# A nanobody against the helical face of Clostridium UspA

The nanobody covered a helical patch on universal stress protein UspA from Clostridium, where aromatic and aliphatic side chains lay among charged ones. Every structure and every effect on binding described here was a computational prediction, and none was measured.

Target sequence: MQQSIILVCITNQVDGEKLIKEGYCMADKGNLKLKILNIQNSKQSKNIKDTRLEYLFGVCKFLNVDMQVYWGNNFSDIVIDYINRNKIKQLLLGRIPKSEQDNFISKIQETFPSIQVFIQN

Starting nanobody: QVKLEESGGGLVQAGGSLRLSCAASGRTFSLDETGWFRQTPGKERELVAAIIDIFDMDHYADSVKGRFTISRDNAKSTVYLQMNSLKPEDTAVYYCAALDPYDGEIYWGPGTQVTVSS

One stretch of the target supplied E17, I20, K21 and Y24, and another supplied Y55, G58, V59, K61, F62 and L63. Residues are numbered sequentially along each chain, without an antibody numbering scheme. In each round, a script changed the best nanobody so far, called the parent.

## Round 1: G35→I + A97→I + L99→I + D103→N

Predicted affinity fell sharply, and no reliable complex emerged. In the parent, binder G35 and A97 both lay by target F62, while L99 rested on target Y55, G58 and V59. Branched side chains at the two small positions may have crowded the F62 ring. The starting design remained the parent.

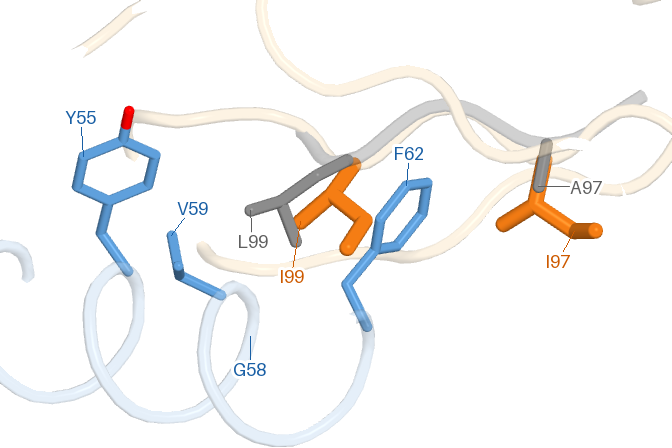
L99→I and A97→I, laid onto the parent's pose near target Y55, G58, V59 and F62, with old side chains gray, new ones orange and target residues blue. Dashes in these pictures mark polar contacts in a single prediction; a bond that most other predictions lack is treated as absent in the text.

## Round 2: T34→H + D56→E + A97→Q + Y102→F

This variant ranked far lower and was dropped, with no dependable pose to inspect. Of the binder residues replaced, only A97 had made substantial contact, against target F62. Glutamine may have been too long and polar there, though the other changes could also have contributed.

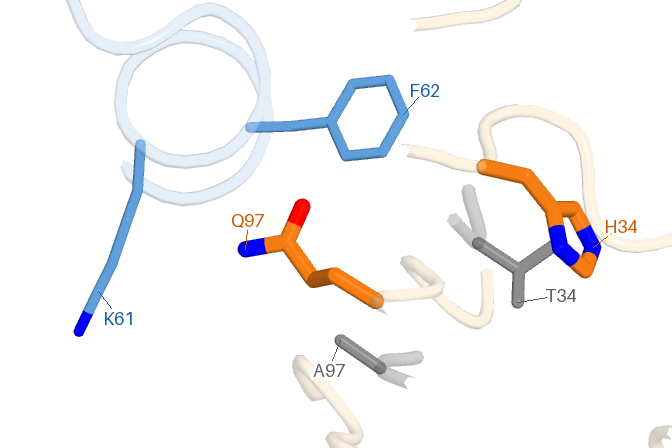
A97→Q and T34→H beside target K61 and F62.

## Round 3: E33→I + D53→E + F55→W + I106→T

Computed binding went up, and the variant became the parent. In CDR1, E33 had hydrogen-bonded to target Y55. Its replacement, I33, lay against the hydrophobic target residues V59, F62 and L63, while binder D32 took over the bond to Y55.

In CDR2, W55 lost the phenylalanine's backbone hydrogen bond to target K21, but reached Y24 and hydrogen-bonded to E17, as an indole NH can and a phenyl ring cannot. Binder T106 kept target F62 but released K61, and position 53 stayed out of steady contact. The better chemical matches at 33 and 55 plausibly helped, although neither was tested alone.

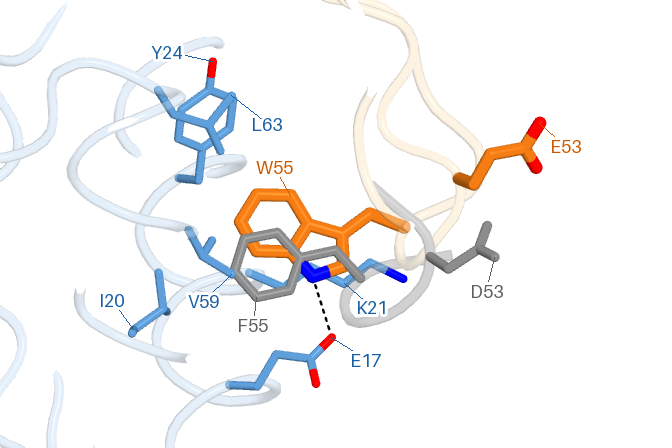
F55→W and D53→E, with target E17, I20, K21, Y24, V59 and L63.

## Round 4: L99→I + P101→G

These CDR3 changes were expected to enhance affinity and were carried forward. Binder I99 kept the leucine's contacts and added target F62, while position 101 only grazed target Y55 before and after. Framework F37 gained target K61, and L47 gained F62 and N64, although binder I33 and I52 lost L63 and T106 lost F62. Removing proline may have let the loop settle differently. Evidently L99→I, also present in round 1, was tolerable in this setting.

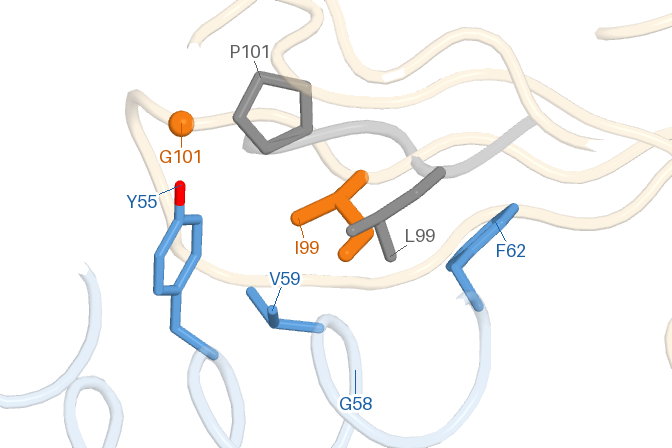
L99→I and P101→G near target Y55, G58, V59 and F62.

## Round 5: D32→W + G35→Y + H59→I + D103→T

The variant was predicted to bind far more weakly, had no credible pose and was discarded. Binder H59 had hydrogen-bonded to target Y24 and the backbone of L63, which an isoleucine side chain cannot do. The changes also removed the aspartate bonded to target Y55 and introduced a large ring near F62, leaving several possible causes.

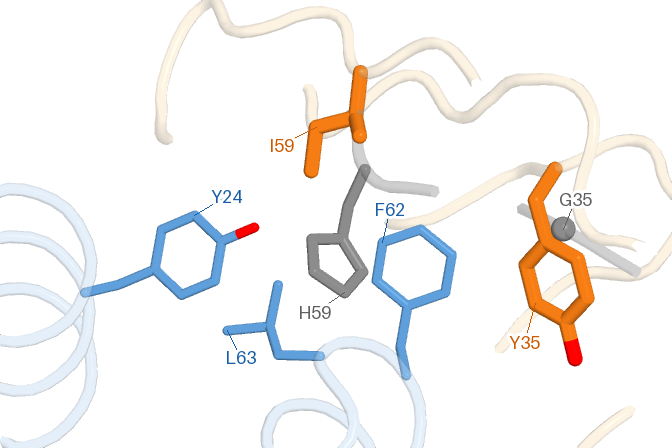
H59→I and G35→Y, with target Y24, F62 and L63.

## Round 6: T34→Q + M57→V + A98→V + G104→H

Computed binding went down steeply, so the parent stood. Binder M57 had spanned target Y24 and C25, but the shorter valine reached only Y24. Binder positions 34 and 98 stayed marginal. H104 moved against target Y55 while binder D32 lost its hold on that ring, suggesting that bulk at 104 displaced a useful contact.

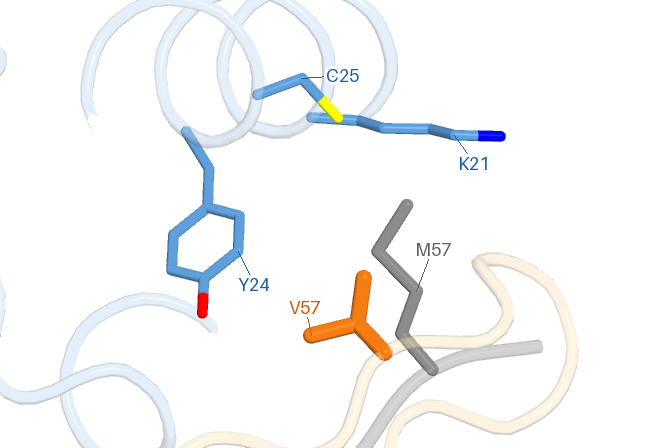
M57→V beside target K21, Y24 and C25.

## Round 7: G35→W + G104→Y

The pair ranked far below the parent and was not kept. No trustworthy complex was obtained. Binder G35 had sat at the edge of target F62, and G104 beside target T51, E54 and Y55. Either glycine may have provided clearance or a backbone shape that an aromatic residue could not.

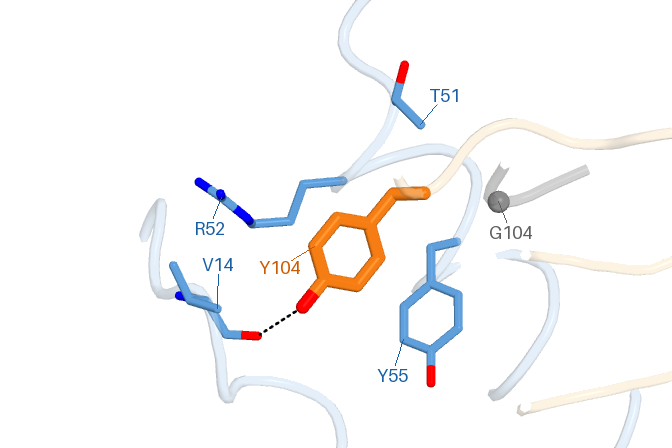
G104→Y, with target V14, T51, R52 and Y55.

## Round 8: I54→R + H59→M + A97→V + D103→L

Predicted affinity dropped markedly, and the changes were rejected. Binder R54 formed a salt bridge with target E17 and a hydrogen bond to Y55. However, M59 lay on target Y24 and L63 without the histidine's hydrogen bonds, and binder D32 came close to the like-charged target E17. V97 still met target F62, and L103 remained peripheral. The lost bonds and charge repulsion may have outweighed the new salt bridge.

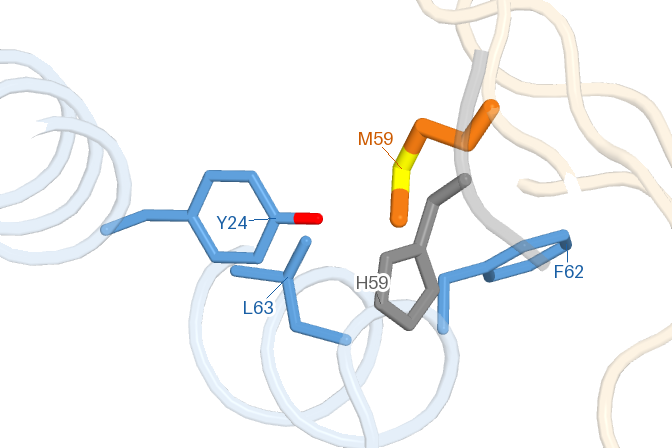
H59→M near target Y24, F62 and L63.

## Round 9: D32→E + G35→D + D103→K + T106→V

This set was expected to reduce affinity greatly and was set aside. With no convincing pose, the cause remained uncertain. Lengthening binder D32 could have disturbed its bond to target Y55, and D35 would have brought a charge near the nonpolar target F62. Binder positions 103 and 106 had made only glancing contact.

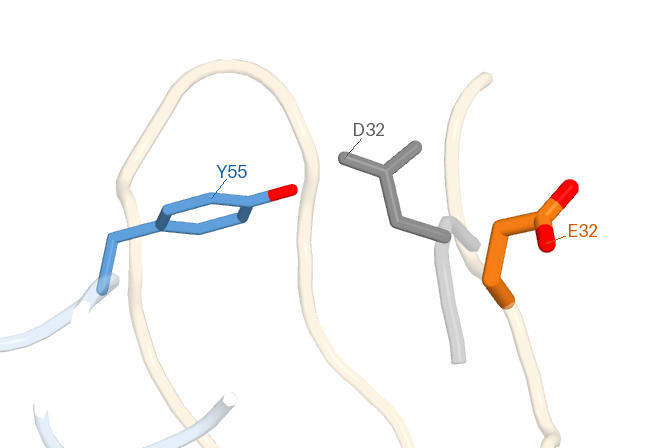
D32→E laid onto the parent's pose beside target Y55.

## Round 10: D32→F + W55→L + I99→L + E105→K

The variant ranked much lower, leaving the parent in place. Binder F32 touched target Y55 but could not hydrogen-bond to it. L55 regained the backbone bond to target K21, yet lost the bond to E17 and the packing against I20, Y24, V59 and L63, a likely cost of its smaller size. L99 matched the isoleucine's contacts, and K105 gave up the glutamate's salt bridge to target K49.

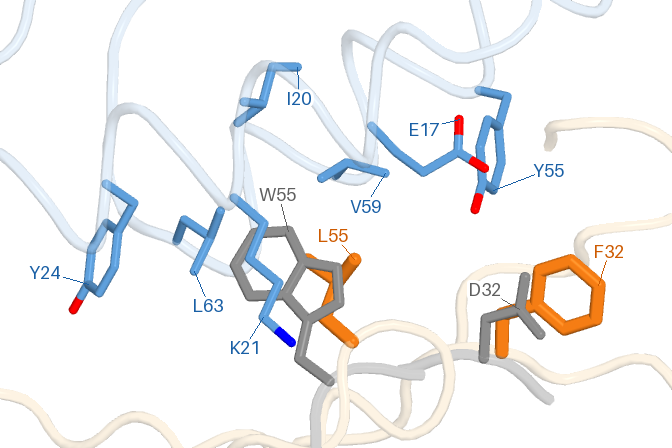
W55→L and D32→F, with target E17, I20, K21, Y24, Y55, V59 and L63.

## Round 11: D58→I + A98→G + I99→L + E105→K

Predicted affinity rose, making this the new parent. Binder L99 again covered target Y55, G58, V59 and F62, and T106 regained F62. I58 had no steady contact, G98 only brushed target F62, and the salt bridge from 105 to target K49 was again lost. These contacts did not clearly explain the gain. Since round 10 shared I99→L + E105→K, the comparison suggested that D32→F + W55→L had been costly, that D58→I + A98→G helped, or both.

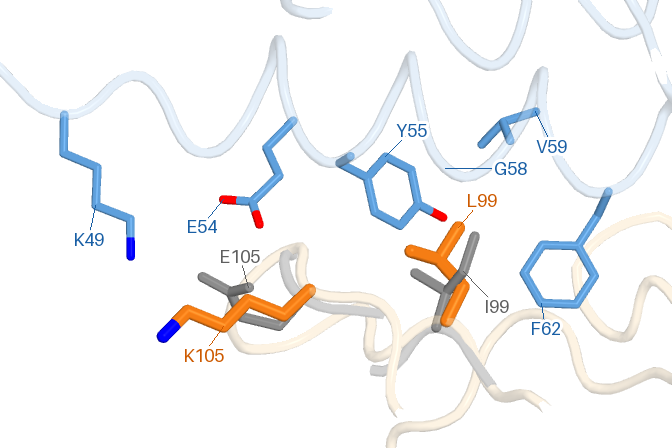
I99→L and E105→K, with target K49, E54, Y55, G58, V59 and F62.

## Round 12: G35→S + I54→Y + A97→G + G101→Y

Computed binding went far down, and the variant, lacking a reliable pose, was abandoned. Tyrosines at binder 54 and 101 may have crowded target E17 and Y55, while G97 removed the methyl group that had touched target F62. Even the small serine at 35 could not be ruled out as a cause.

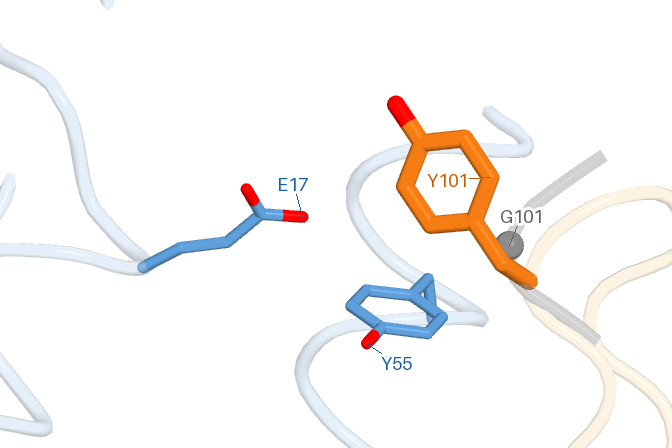
G101→Y near target E17 and Y55.

## Round 13: D32→Y + W55→L + G101→S + G104→M

The design was predicted to bind much more weakly and was not retained. Binder S101 hydrogen-bonded to target Y55, and M104 lay along target T51, R52 and Y55. But Y32 made no lasting contact, and L55 held only target K21. As in round 10, giving up D32 and W55 together appeared expensive, even with new CDR3 contacts.

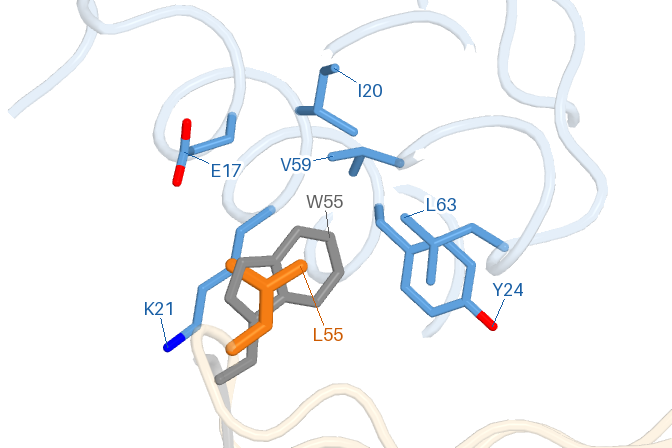
W55→L, with target E17, I20, K21, Y24, V59 and L63.

## Round 14: M57→E + K105→R

A large fall in predicted affinity left the parent unchanged. Binder M57 had rested on target C25, which E57 scarcely reached, and position 105 went from grazing target E54 to no steady contact. Together with round 6, this suggested that a long nonpolar side chain suited 57, although the small contact differences did not fully explain the drop.

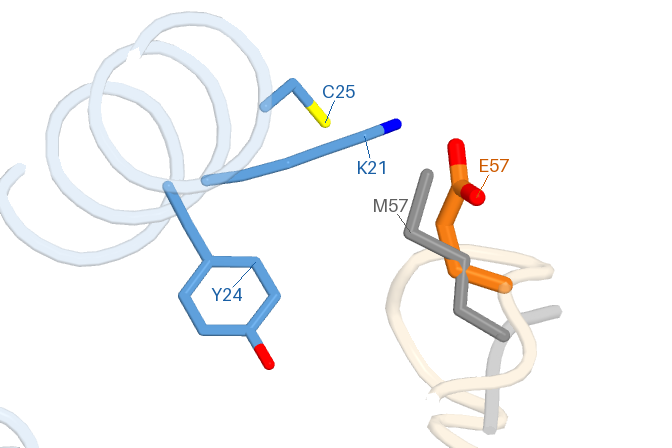
M57→E beside target K21, Y24 and C25.

## Round 15: D32→F + W55→Q + D103→S + T106→I

This combination ranked far lower, yielded no dependable complex and was dropped. Glutamine at binder 55 could hydrogen-bond in principle, but lacked the broad ring that had covered target I20, Y24, V59 and L63. The aspartate bonded to target Y55 was removed too, so the effects could not be separated.

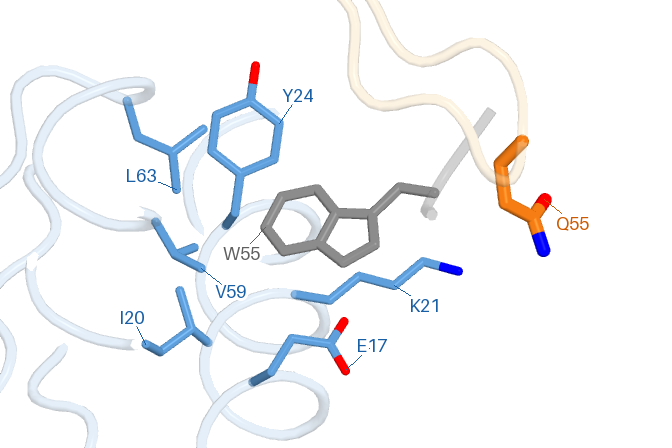
W55→Q laid onto the parent's pose, with target E17, I20, K21, Y24, V59 and L63.

## Round 16: D32→S + I33→S + G101→L + K105→I

These changes were expected to reduce affinity substantially, and none was kept. Binder S32 preserved the hydrogen bond to target Y55, so that bond alone was not enough. S33 retained target F62 but lost V59, L101 pressed against target Y55, and I105 stayed peripheral. Lost hydrophobic cover at 33 or added bulk at 101 may have been responsible.

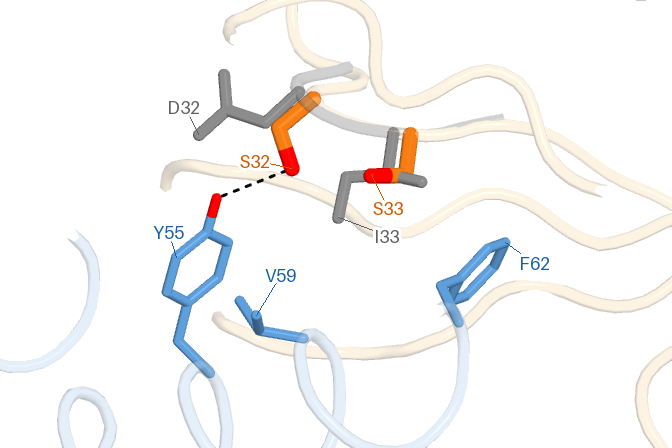
D32→S and I33→S near target Y55, V59 and F62.

## Round 17: G35→R + A50→Y + I52→V + G101→T

Computed binding went down heavily, with no credible pose, and the parent was retained. Binder G35 and A50 had both bordered target F62, where arginine and tyrosine probably had too little room. Binder I52 and G101 had only skimmed target L63 and Y55, respectively.

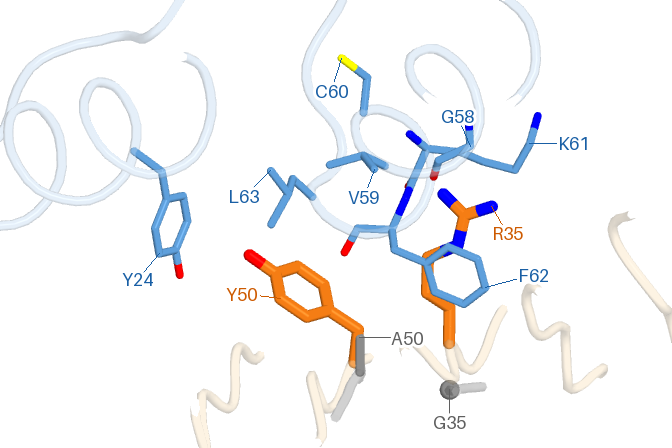
A50→Y and G35→R laid onto the parent's pose, with target Y24, G58, V59, C60, K61, F62 and L63.

## The final design

The round 11 design was the best overall, ranking far higher than the start, with a confidently modelled interface. It carried E33→I + D53→E + F55→W + D58→I + A98→G + P101→G + E105→K + I106→T, and position 99 had returned to leucine.

Final nanobody: QVKLEESGGGLVQAGGSLRLSCAASGRTFSLDITGWFRQTPGKERELVAAIIEIWDMIHYADSVKGRFTISRDNAKSTVYLQMNSLKPEDTAVYYCAGLDGYDGKTYWGPGTQVTVSS

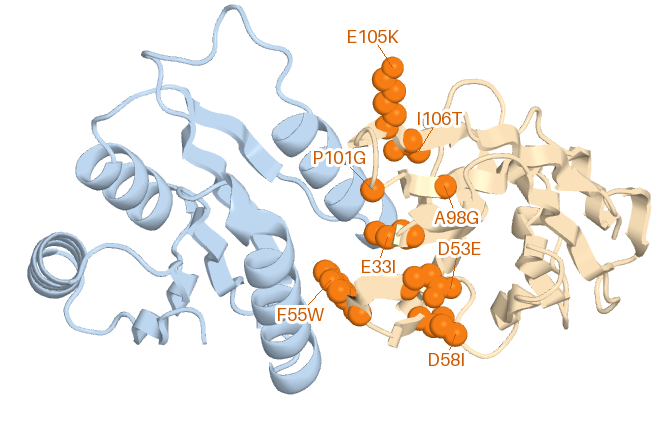
The whole final complex, with the target pale blue, the binder pale orange and side chains that differ from the start as orange spheres.

## What this target wants from a binder

The predictions favored a close, mostly nonpolar enclosure of target F62, formed by binder I33, F37, L47, A50, A97, L99 and T106, with framework F37 and W108 against target K61. Either leucine or isoleucine served at binder 99.

On the neighboring helix, they favored tryptophan at binder 55, combining broad packing with a hydrogen bond to target E17, flanked by nonpolar I54 and by M57 on target C25. Polar groups appeared useful where they had partners: binder D32 with target Y55, and H59 with target Y24 and the L63 backbone.

The changes to avoid, by these predictions, were added bulk at binder 35, 50 and 97 around target F62, side chains on glycines 101 and 104 near target Y55, and smaller residues at binder 55. Every variant that replaced G35 lost a reliable pose, and new salt bridges or hydrogen bonds did not guarantee higher predicted affinity. Because changes always came in groups, each positional preference remained an inference.